# Shaping a minibinder interface against RecX

The target is the regulatory protein RecX from Gammaproteobacteria: MSEGEEEESLDAFSTSDGFDEVQALARQIESRAVYLLGIREHGAKELKSKLLTKFPETPELLAECKELPGLVKSLIEDVLQRCQENNWQSDERYIEIGVRNWTAKGSGPIKIRQKLMQGSYREDLISQYLDWDDSEWLELARSVLLKKYGNTQKPDERNEQAKRMRFLQSRGFSPHLIWQAFD

The starting design is a helical minibinder of 73 residues: SLAPYVRSLVSDVRAENPKPISDEDRAEILAAALERVEEVIASSDPDDDPDAEEALERKVVAAVRRAILDVLQ

The two are predicted to dock like this:
């Protein structure tokens, strides 16, 4: 029975709850998120990944914060939710601007989907923003051919035809659209 | 707004040479740093390229350092 002993300052020190350390970490995570969102749009998947890389959860960090494993992931989720509530982060804007930027660079829908899925879990929105009429994708494919080769004519030689088809495929256009892109 | 990020970055840079400053100077530094950082970011075109993003962040740090020096000299 250990009753009656006065608590030492070490016990009071050991009962520090780490609140200030957790709050400082949360502010650091939010500051980084705001910077990343300030330089360009980020999908939630990309933002979370960058924050996890920047703020690795070490045993030393957990000890300083007096917390169990999972602290950093939990703080990142809180920061992300706040960024979304404040409209600082939006998967829809990330996807819309991404489609605009990559199509302006001559990328087709297969490549754009792959890129957007690296940054967002919202496959529904990605499909929505890539759901162009075939004629619009065809016009883009033709403009890419024109820029690269000076015309959209179907080459007479099979080797040159195959080369140009492989080029459009590398740009992310489907075989169906590629066949239609030649005059 | 970049204000929370710039505030944190100013604090980090000032820790390299911690001199006492007035509240007025602190506010002036934050305003000048925010303006410079926004100008650096607005004049950049970082694609989704890690090297370009890292180079941009270095320019942002330099802009904050410049703002501190200009106010405190």
């Amino acid at each position: 029975m250990s009753e009656g002993e006065e608590e030492e300052s070490l016990d009071a020190f050991s009962t520090s709850d780490g609140f200030d350390e957790v709050q400082a970490l949360a502010r650091q995570i939010e500051s980084r998120a705001v910077y990343l969102l300030g330089i360009r749009e980020h999908g939630a998947k990309e933002l979370k990944s960058k924050l996890l890389t920047k703020f690795p959860e070490t045993p030393e960090l957990l000890a300083e914060c007096k917390e169990l494993p999972g602290l950093v992931k939990s703080l990142i989720e809180d920061v992300l939710q706040r960024c979304q509530e404040n409209n600082w982060q939006s998967d829809e804007r990330y996807i819309e601007i991404g489609v605009r930027n990559w199509t302006a660079k001559g990328s087709g829908p297969i490549k754009i989907r792959q890129k957007l899925m690296q940054g967002s879990y919202r496959e529904d929105l990605i499909s929505q923003y890539l759901d162009w009429d075939d004629s619009e994708w065809l016009e883009l494919a033709r403009s890419v051919l024109l820029k690269k080769y000076g015309n959209t004519q179907k080459p007479d030689e099979r080797n040159e035809q195959a080369k140009r088809m492989r080029f459009l495929q590398s740009r992310g256009f489907s075989p169906h659209l590629i066949w239609q892109a030649f005059d | 707004s970049l204000a929370p990020y710039v505030r944190s970055l100013v604090s980090d840079v000032r820790a390299e040479n911690p001199k006492p400053i007035s509240d007025e100077d602190r506010a002036e530094i934050l305003a000048a740093a925010l303006e410079r950082v926004e100008e650096v970011i607005a004049s950049s075109d970082p694609d989704d390229d890690p090297d370009a993003e890292e180079a941009l962040e270095r320019k942002v740090v330099a802009a904050v350092r410049r703002a501190i020096l200009d106010v405190l000299q």

The site centers on a RecX helix that exposes Tyr35 and Ile39, an aromatic and aliphatic patch with the basic residues Arg32, Arg40 and Lys50 nearby. In the starting design, binder Tyr5 rests against target Tyr35, while binder Ile41 and Leu56 cover target Ile39. Acidic side chains on the binder's third helix and the loop before it pair with the target's positive charges.

All structures here come from models, and each effect on binding is a prediction made by evaluating them, with nothing measured. Each round makes one swap in the binder and compares the result with the running best, which at first is the starting design.

## The amino terminus and the surface around target Ile39

Round 1 makes the swap Ser1Trp, and predicted binding is weaker. The original serine, at the tip of the binder, only grazes target Val34. With tryptophan there, the binder cannot be placed reliably, so there are no new contacts to interpret. One possibility is that a bulky side chain is hard to accommodate where the chain end meets RecX.

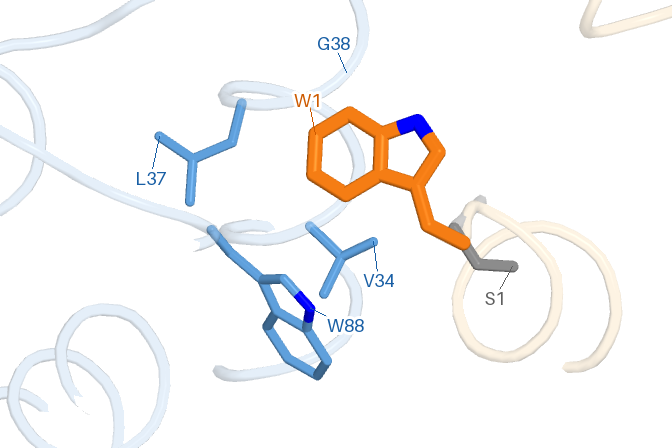
Ser1Trp is overlaid on the earlier pose near target Val34, Leu37, Gly38 and Trp88, with the old side chain in gray, the new one in orange and target residues in blue. Only one of the repeated predictions is pictured each time, with dashes for its possible hydrogen bonds; a bond that most other predictions lack is treated as absent in the text.

In round 2, Glu53Tyr makes the modelled interaction much weaker. Glu53, on the third helix, lays its carbon chain against target Ile39 and forms salt bridges with target Arg40 and Lys50. The variant has no dependable bound arrangement. Tyrosine offers packing surface, but it probably cannot replace glutamate's combination of shape and negative charge.

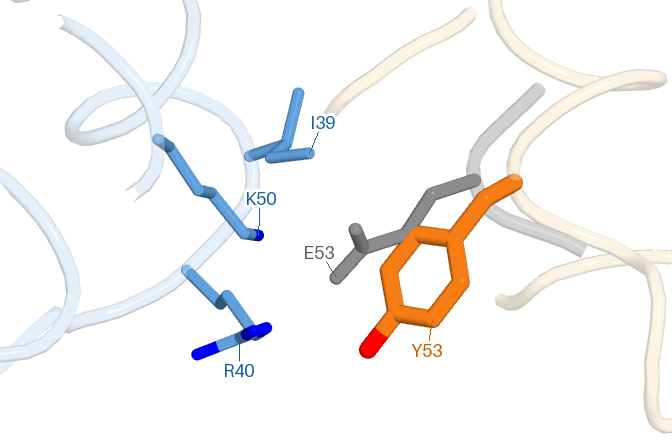
Glu53Tyr is superimposed on the earlier pose beside target Ile39, Arg40 and Lys50.

Pro46Tyr, the swap in round 3, is computed to be unfavorable. The proline lies in the loop between the second and third helices and makes only glancing contact with target Ile39, and the variant's placement is uncertain. So small a contact explains little. Because proline restricts the backbone, its value may lie in shaping the loop.

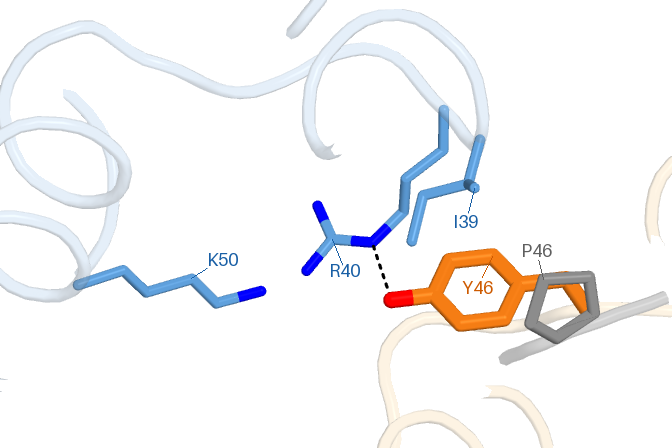
Pro46Tyr is shown with target Ile39, Arg40 and Lys50.

Round 4 tries Leu56Asp, and the modelled interaction gets weaker. Leu56 extends from the third helix onto target Ile39, whereas the aspartate variant yields no trustworthy pose. A likely reason is that the swap removes hydrophobic contact and puts a carboxylate, which is costly to strip of water, beside a nonpolar side chain.

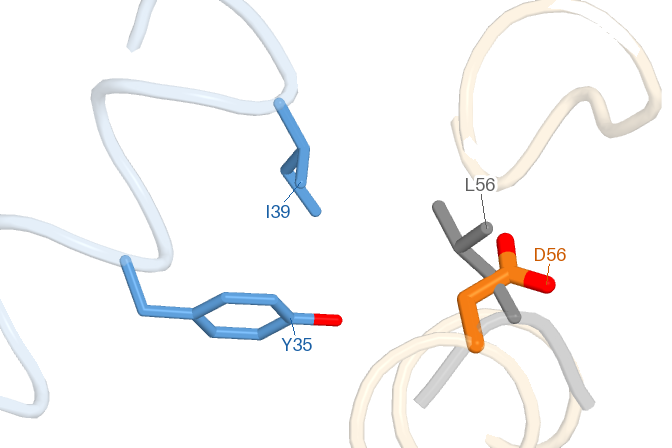
Leu56Asp appears alongside target Tyr35 and Ile39.

With Glu57Asp in round 5, predicted binding is weaker. Glu57, also on the third helix, pairs with target Arg32 while lying against target Tyr35. Aspartate keeps the charge but is one methylene shorter, and may be unable to serve both partners. The model does not settle on a pose that would confirm this.

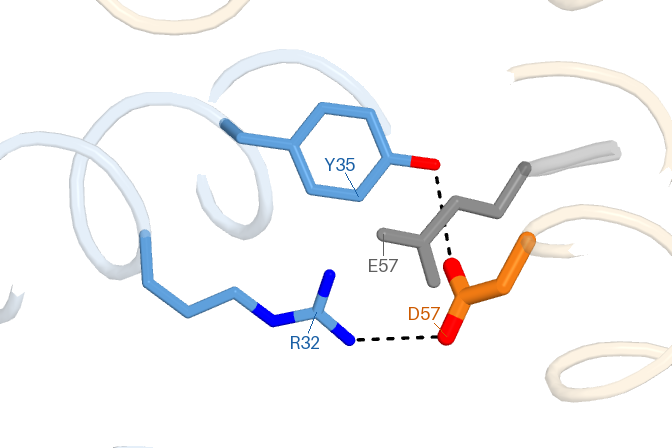
Glu57Asp is drawn with target Arg32 and Tyr35.

## Acidic side chains facing the basic rim

Round 6 introduces Asp47Gln, and predicted binding is essentially unchanged. This loop residue gives up a salt bridge with target Lys105 and makes a hydrogen bond, involving the backbone, with target Arg40. Binder Ile41 also gains contact with target Tyr35. The gains and the loss appear to balance, and the running best keeps Asp47.

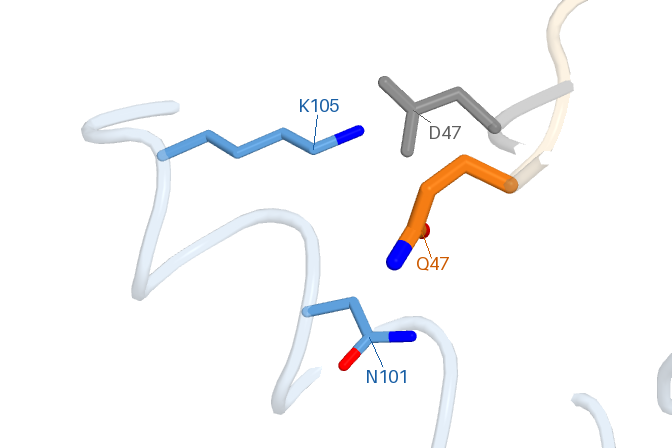
Asp47Gln is shown near target Asn101 and Lys105.

In round 7, Glu53Lys is computed to be strongly unfavorable. The swap reverses a charge that pairs with target Arg40 and Lys50, and no reliable complex emerges. Repulsion from those residues plausibly adds to the cost of losing the glutamate's fit. The starting design remains the running best.

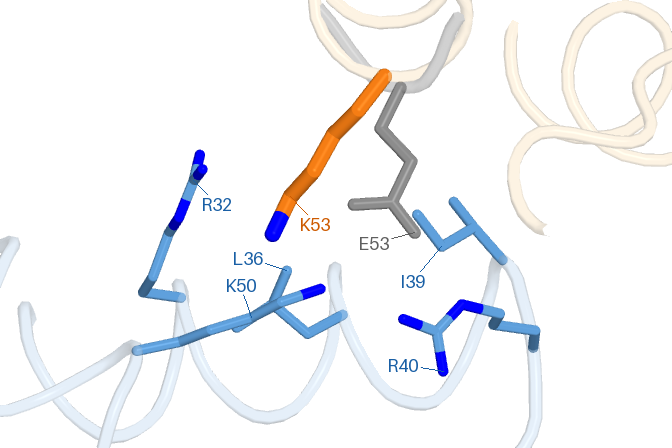
Glu53Lys is laid over the earlier pose among target Arg32, Leu36, Ile39, Arg40 and Lys50.

## The first helix and target Ser31

Round 8 makes the swap Ser8Leu, and the modelled interaction gets much stronger. Serine at this position on the first helix scarcely reaches target Ser31, but leucine packs against it, and the binder shifts on the target. Binder Ser1 now forms a hydrogen bond with target Gly38, backbone to backbone, and binder Leu2 settles against target Tyr35 and Gly38.

The shift has costs: binder Ile41 leaves target Ile39, and the salt bridges from binder Asp47 to target Lys105 and from binder Glu53 to target Arg40 disappear. Leucine has more nonpolar surface than serine and favors a helix more, so it may help seat the whole amino-terminal segment, apparently outweighing those losses. The Ser8Leu design becomes the running best.

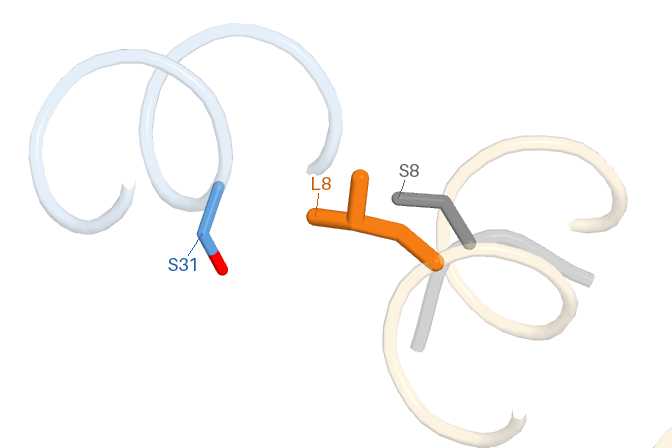
Ser8Leu is shown beside target Ser31, with the old binder overlaid on the new pose.

## The loop and its flanking helices

Asp48Trp, in round 9, makes predicted binding much weaker. The loop aspartate forms a salt bridge with target Arg40, whereas tryptophan lies against target Arg40, Tyr94, Gly98 and Trp102. The pose moves again, restoring the contacts lost in round 8, but binder Ser1 loses its bond to target Gly38 and binder Leu2 comes away from target Tyr35 and Ile39. The new packing seems a poor exchange for the aspartate's charge pair and a seated amino terminus, which shows why a swap must be judged across the whole interface.

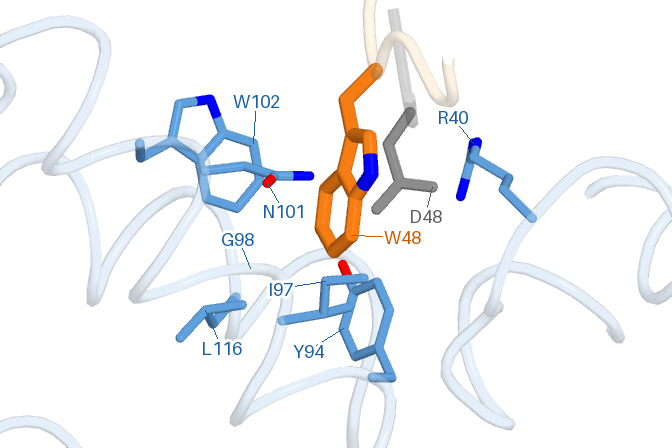
Asp48Trp is drawn with target residues including Arg40, Tyr94, Gly98 and Trp102, with the old binder superimposed on the new pose.

Round 10 tries Glu54Asp, and predicted binding is stronger. Both side chains reach from the third helix to form salt bridges with target Arg32 and Lys54, so the contacts alone do not explain the gain. The shorter aspartate may give up less freedom of movement in making the same pairs. The running best now carries Ser8Leu and Glu54Asp.

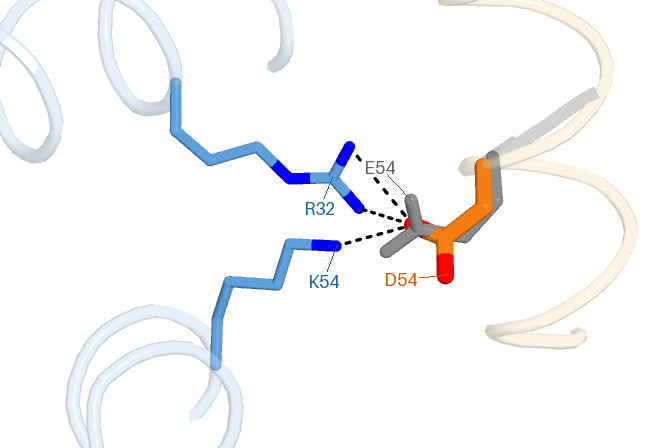
Glu54Asp appears with target Arg32 and Lys54.

In round 11, Asp48Tyr is computed to be unfavorable. Asp48 pairs with target Arg40, although it also sits near the like charge of target Glu46. Tyrosine finds no lasting partner, and a new salt bridge between binder Asp12 and target Arg27 does not make up the difference. Together with round 9, this suggests that the aspartate is worth more here than an aromatic ring, despite its acidic neighbor.

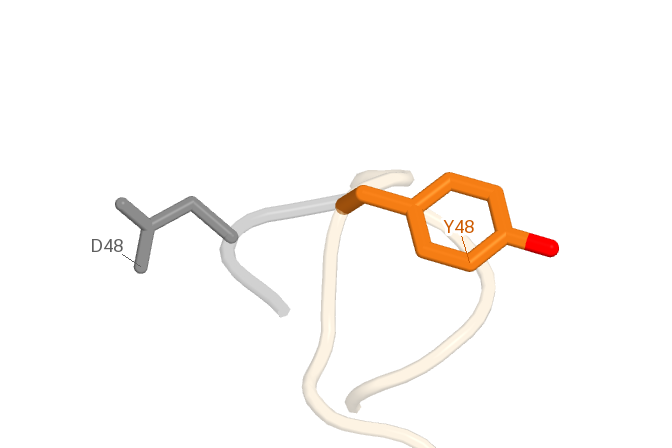
Asp48Tyr is shown with the old binder laid over the new pose and no target residue near enough to draw.

With Ile41Tyr in round 12, the modelled interaction gets much weaker. In the running best, this residue on the second helix has no persistent contact with RecX, and the variant cannot be positioned with confidence. Lost contacts at this position therefore offer no explanation. The larger ring might disturb the packing of the binder's own helices or crowd the interface.

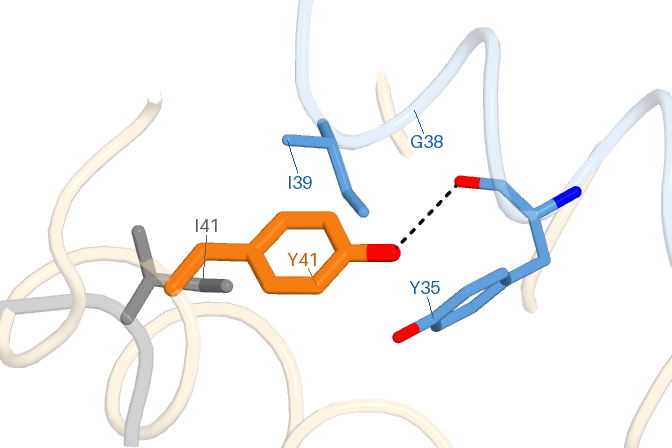
Ile41Tyr is drawn near target Tyr35, Gly38 and Ile39.

Round 13 introduces Val61Arg, which is computed to be about neutral. Valine at this position on the third helix makes no stable contact with the target, and arginine merely brushes target Ser31. The position seems peripheral enough to tolerate a long, charged side chain without benefiting from it. The swap is not carried forward.

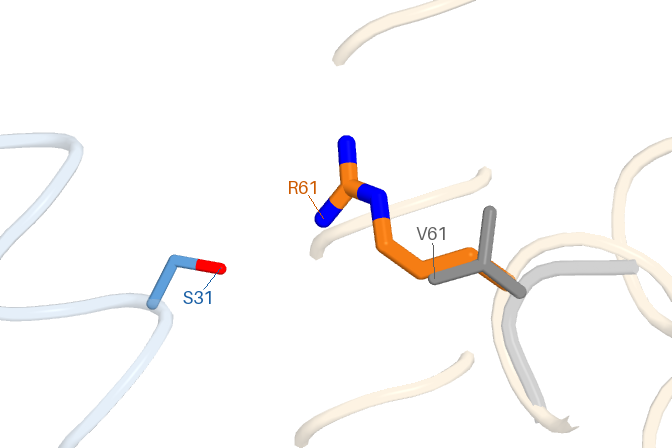
Val61Arg is shown next to target Ser31.

## The amino terminus beside target Trp88

Round 14 makes the swap Pro4Phe, and predicted binding is much weaker. Either residue, near the start of the first helix, rests on target Trp88. With phenylalanine, however, binder Ser1 loses its hydrogen bond to target Gly38 and binder Leu2 loses target Tyr35 and Ile39, although binder Asp48 gains a salt bridge with target Lys50. Proline suits the first turn of a helix, and the larger ring probably displaces that segment.

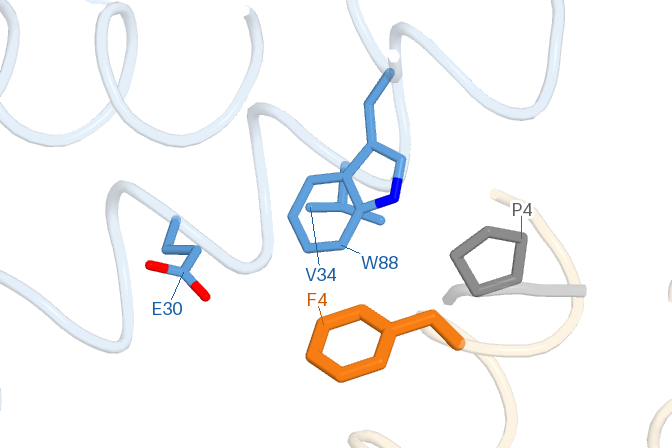
Pro4Phe appears with target Glu30, Val34 and Trp88.

In round 15, Ser1Val weakens the modelled interaction. Valine packs against target Leu37, Gly38 and Trp88, and binder Ile41 regains target Ile39. Yet the backbone hydrogen bond to target Gly38 is lost, along with the contacts of binder Leu2 with target Tyr35 and Ile39. A side chain can thus affect a bond made by the main chain. Since tryptophan also fares worse than serine here, a small polar residue appears to suit the chain end.

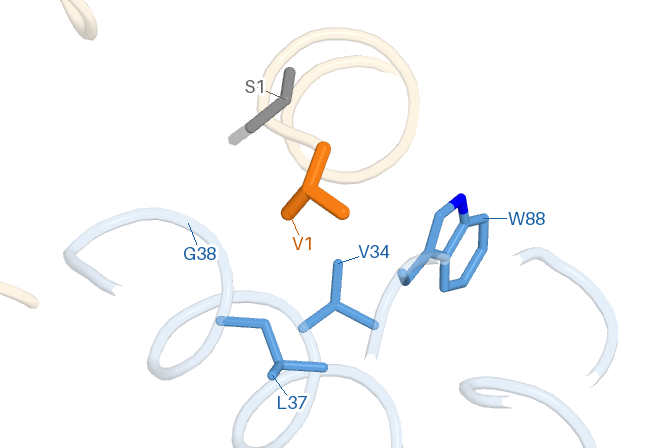
Ser1Val is shown among target Val34, Leu37, Gly38 and Trp88, with the old binder overlaid on the new pose.

## The acidic face of the third helix

Glu53Asp, the swap in round 16, is computed to be strongly unfavorable. Both residues make a backbone hydrogen bond with target Tyr35 and a salt bridge with target Lys50, so the contacts leave the large effect unexplained. Taken with the tyrosine and lysine variants, the result suggests that this position needs glutamate's reach as well as its charge.

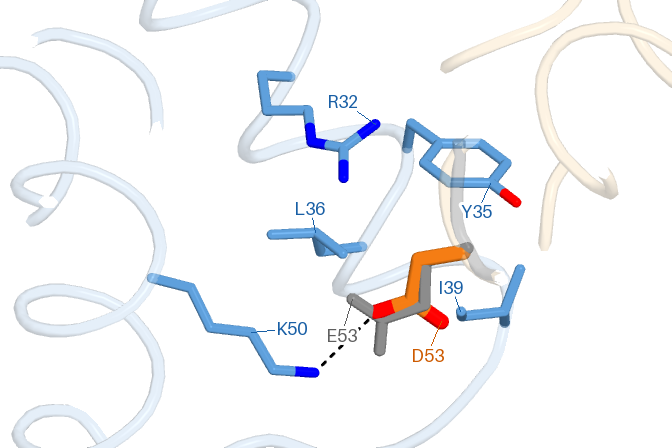
Glu53Asp is drawn with target Arg32, Tyr35, Leu36, Ile39 and Lys50.

Round 17 tries Asp54Tyr, and predicted binding is much weaker. The salt bridges with target Arg32 and Lys54 vanish, and tyrosine makes no consistent contact in their place. Binder Leu8 also moves from target Ser31 to Val34. Both acidic residues tried at position 54 keep those bridges, so the loss of negative charge is the likeliest cause.

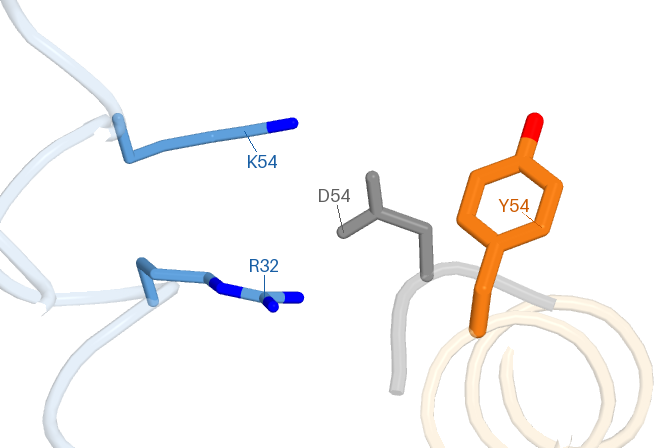
Asp54Tyr is shown beside target Arg32 and Lys54.

## The interface as a whole

The best design overall carries Ser8Leu and Glu54Asp. Its interface is modelled with confidence, and its predicted binding is much stronger than that of the starting design.

Its sequence is: SLAPYVRLLVSDVRAENPKPISDEDRAEILAAALERVEEVIASSDPDDDPDAEDALERKVVAAVRRAILDVLQ

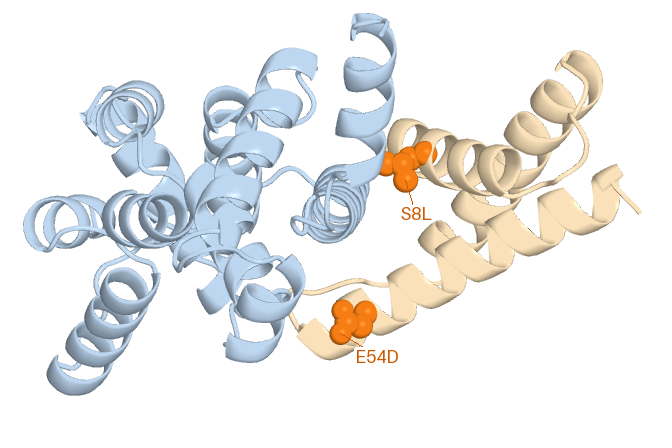
The final complex is shown with RecX in pale blue, the binder in pale orange and the side chains that differ from the start as orange spheres.

The predictions favor a binder whose first helix lies closely along the RecX helix from Ser31 to Ile39. On the binder, a small Ser1 bonds through its backbone to target Gly38, Leu2 covers target Tyr35, Gly38 and Ile39, and a compact Pro4 meets target Trp88. The ring of binder Tyr5 lies across target Ser31, Val34 and Tyr35, and the nonpolar Leu8 reaches target Ser31. Leu2 and Tyr5 are never swapped, so their importance is inferred from contacts.

The predictions also favor acidic side chains opposite the target's basic residues. Binder Asp48 pairs with target Arg40, Glu53 with target Lys50, Asp54 with target Arg32 and Lys54, and Glu57 with target Arg32. Length must be chosen position by position, with glutamate preferred at 53 and 57 and aspartate at 54. Nearby, binder Ile41, Pro46 and Leu56 each fare better than the replacement tried.

The changes to avoid, on these predictions, are removing or reversing the charge at binder positions 48, 53 and 54, putting a carboxylate at 56, and adding large aromatic rings at 1, 4, 41 or 46. Extra local packing is computed to be a poor trade when it comes with the loss of the contacts that seat the binder's amino terminus on RecX.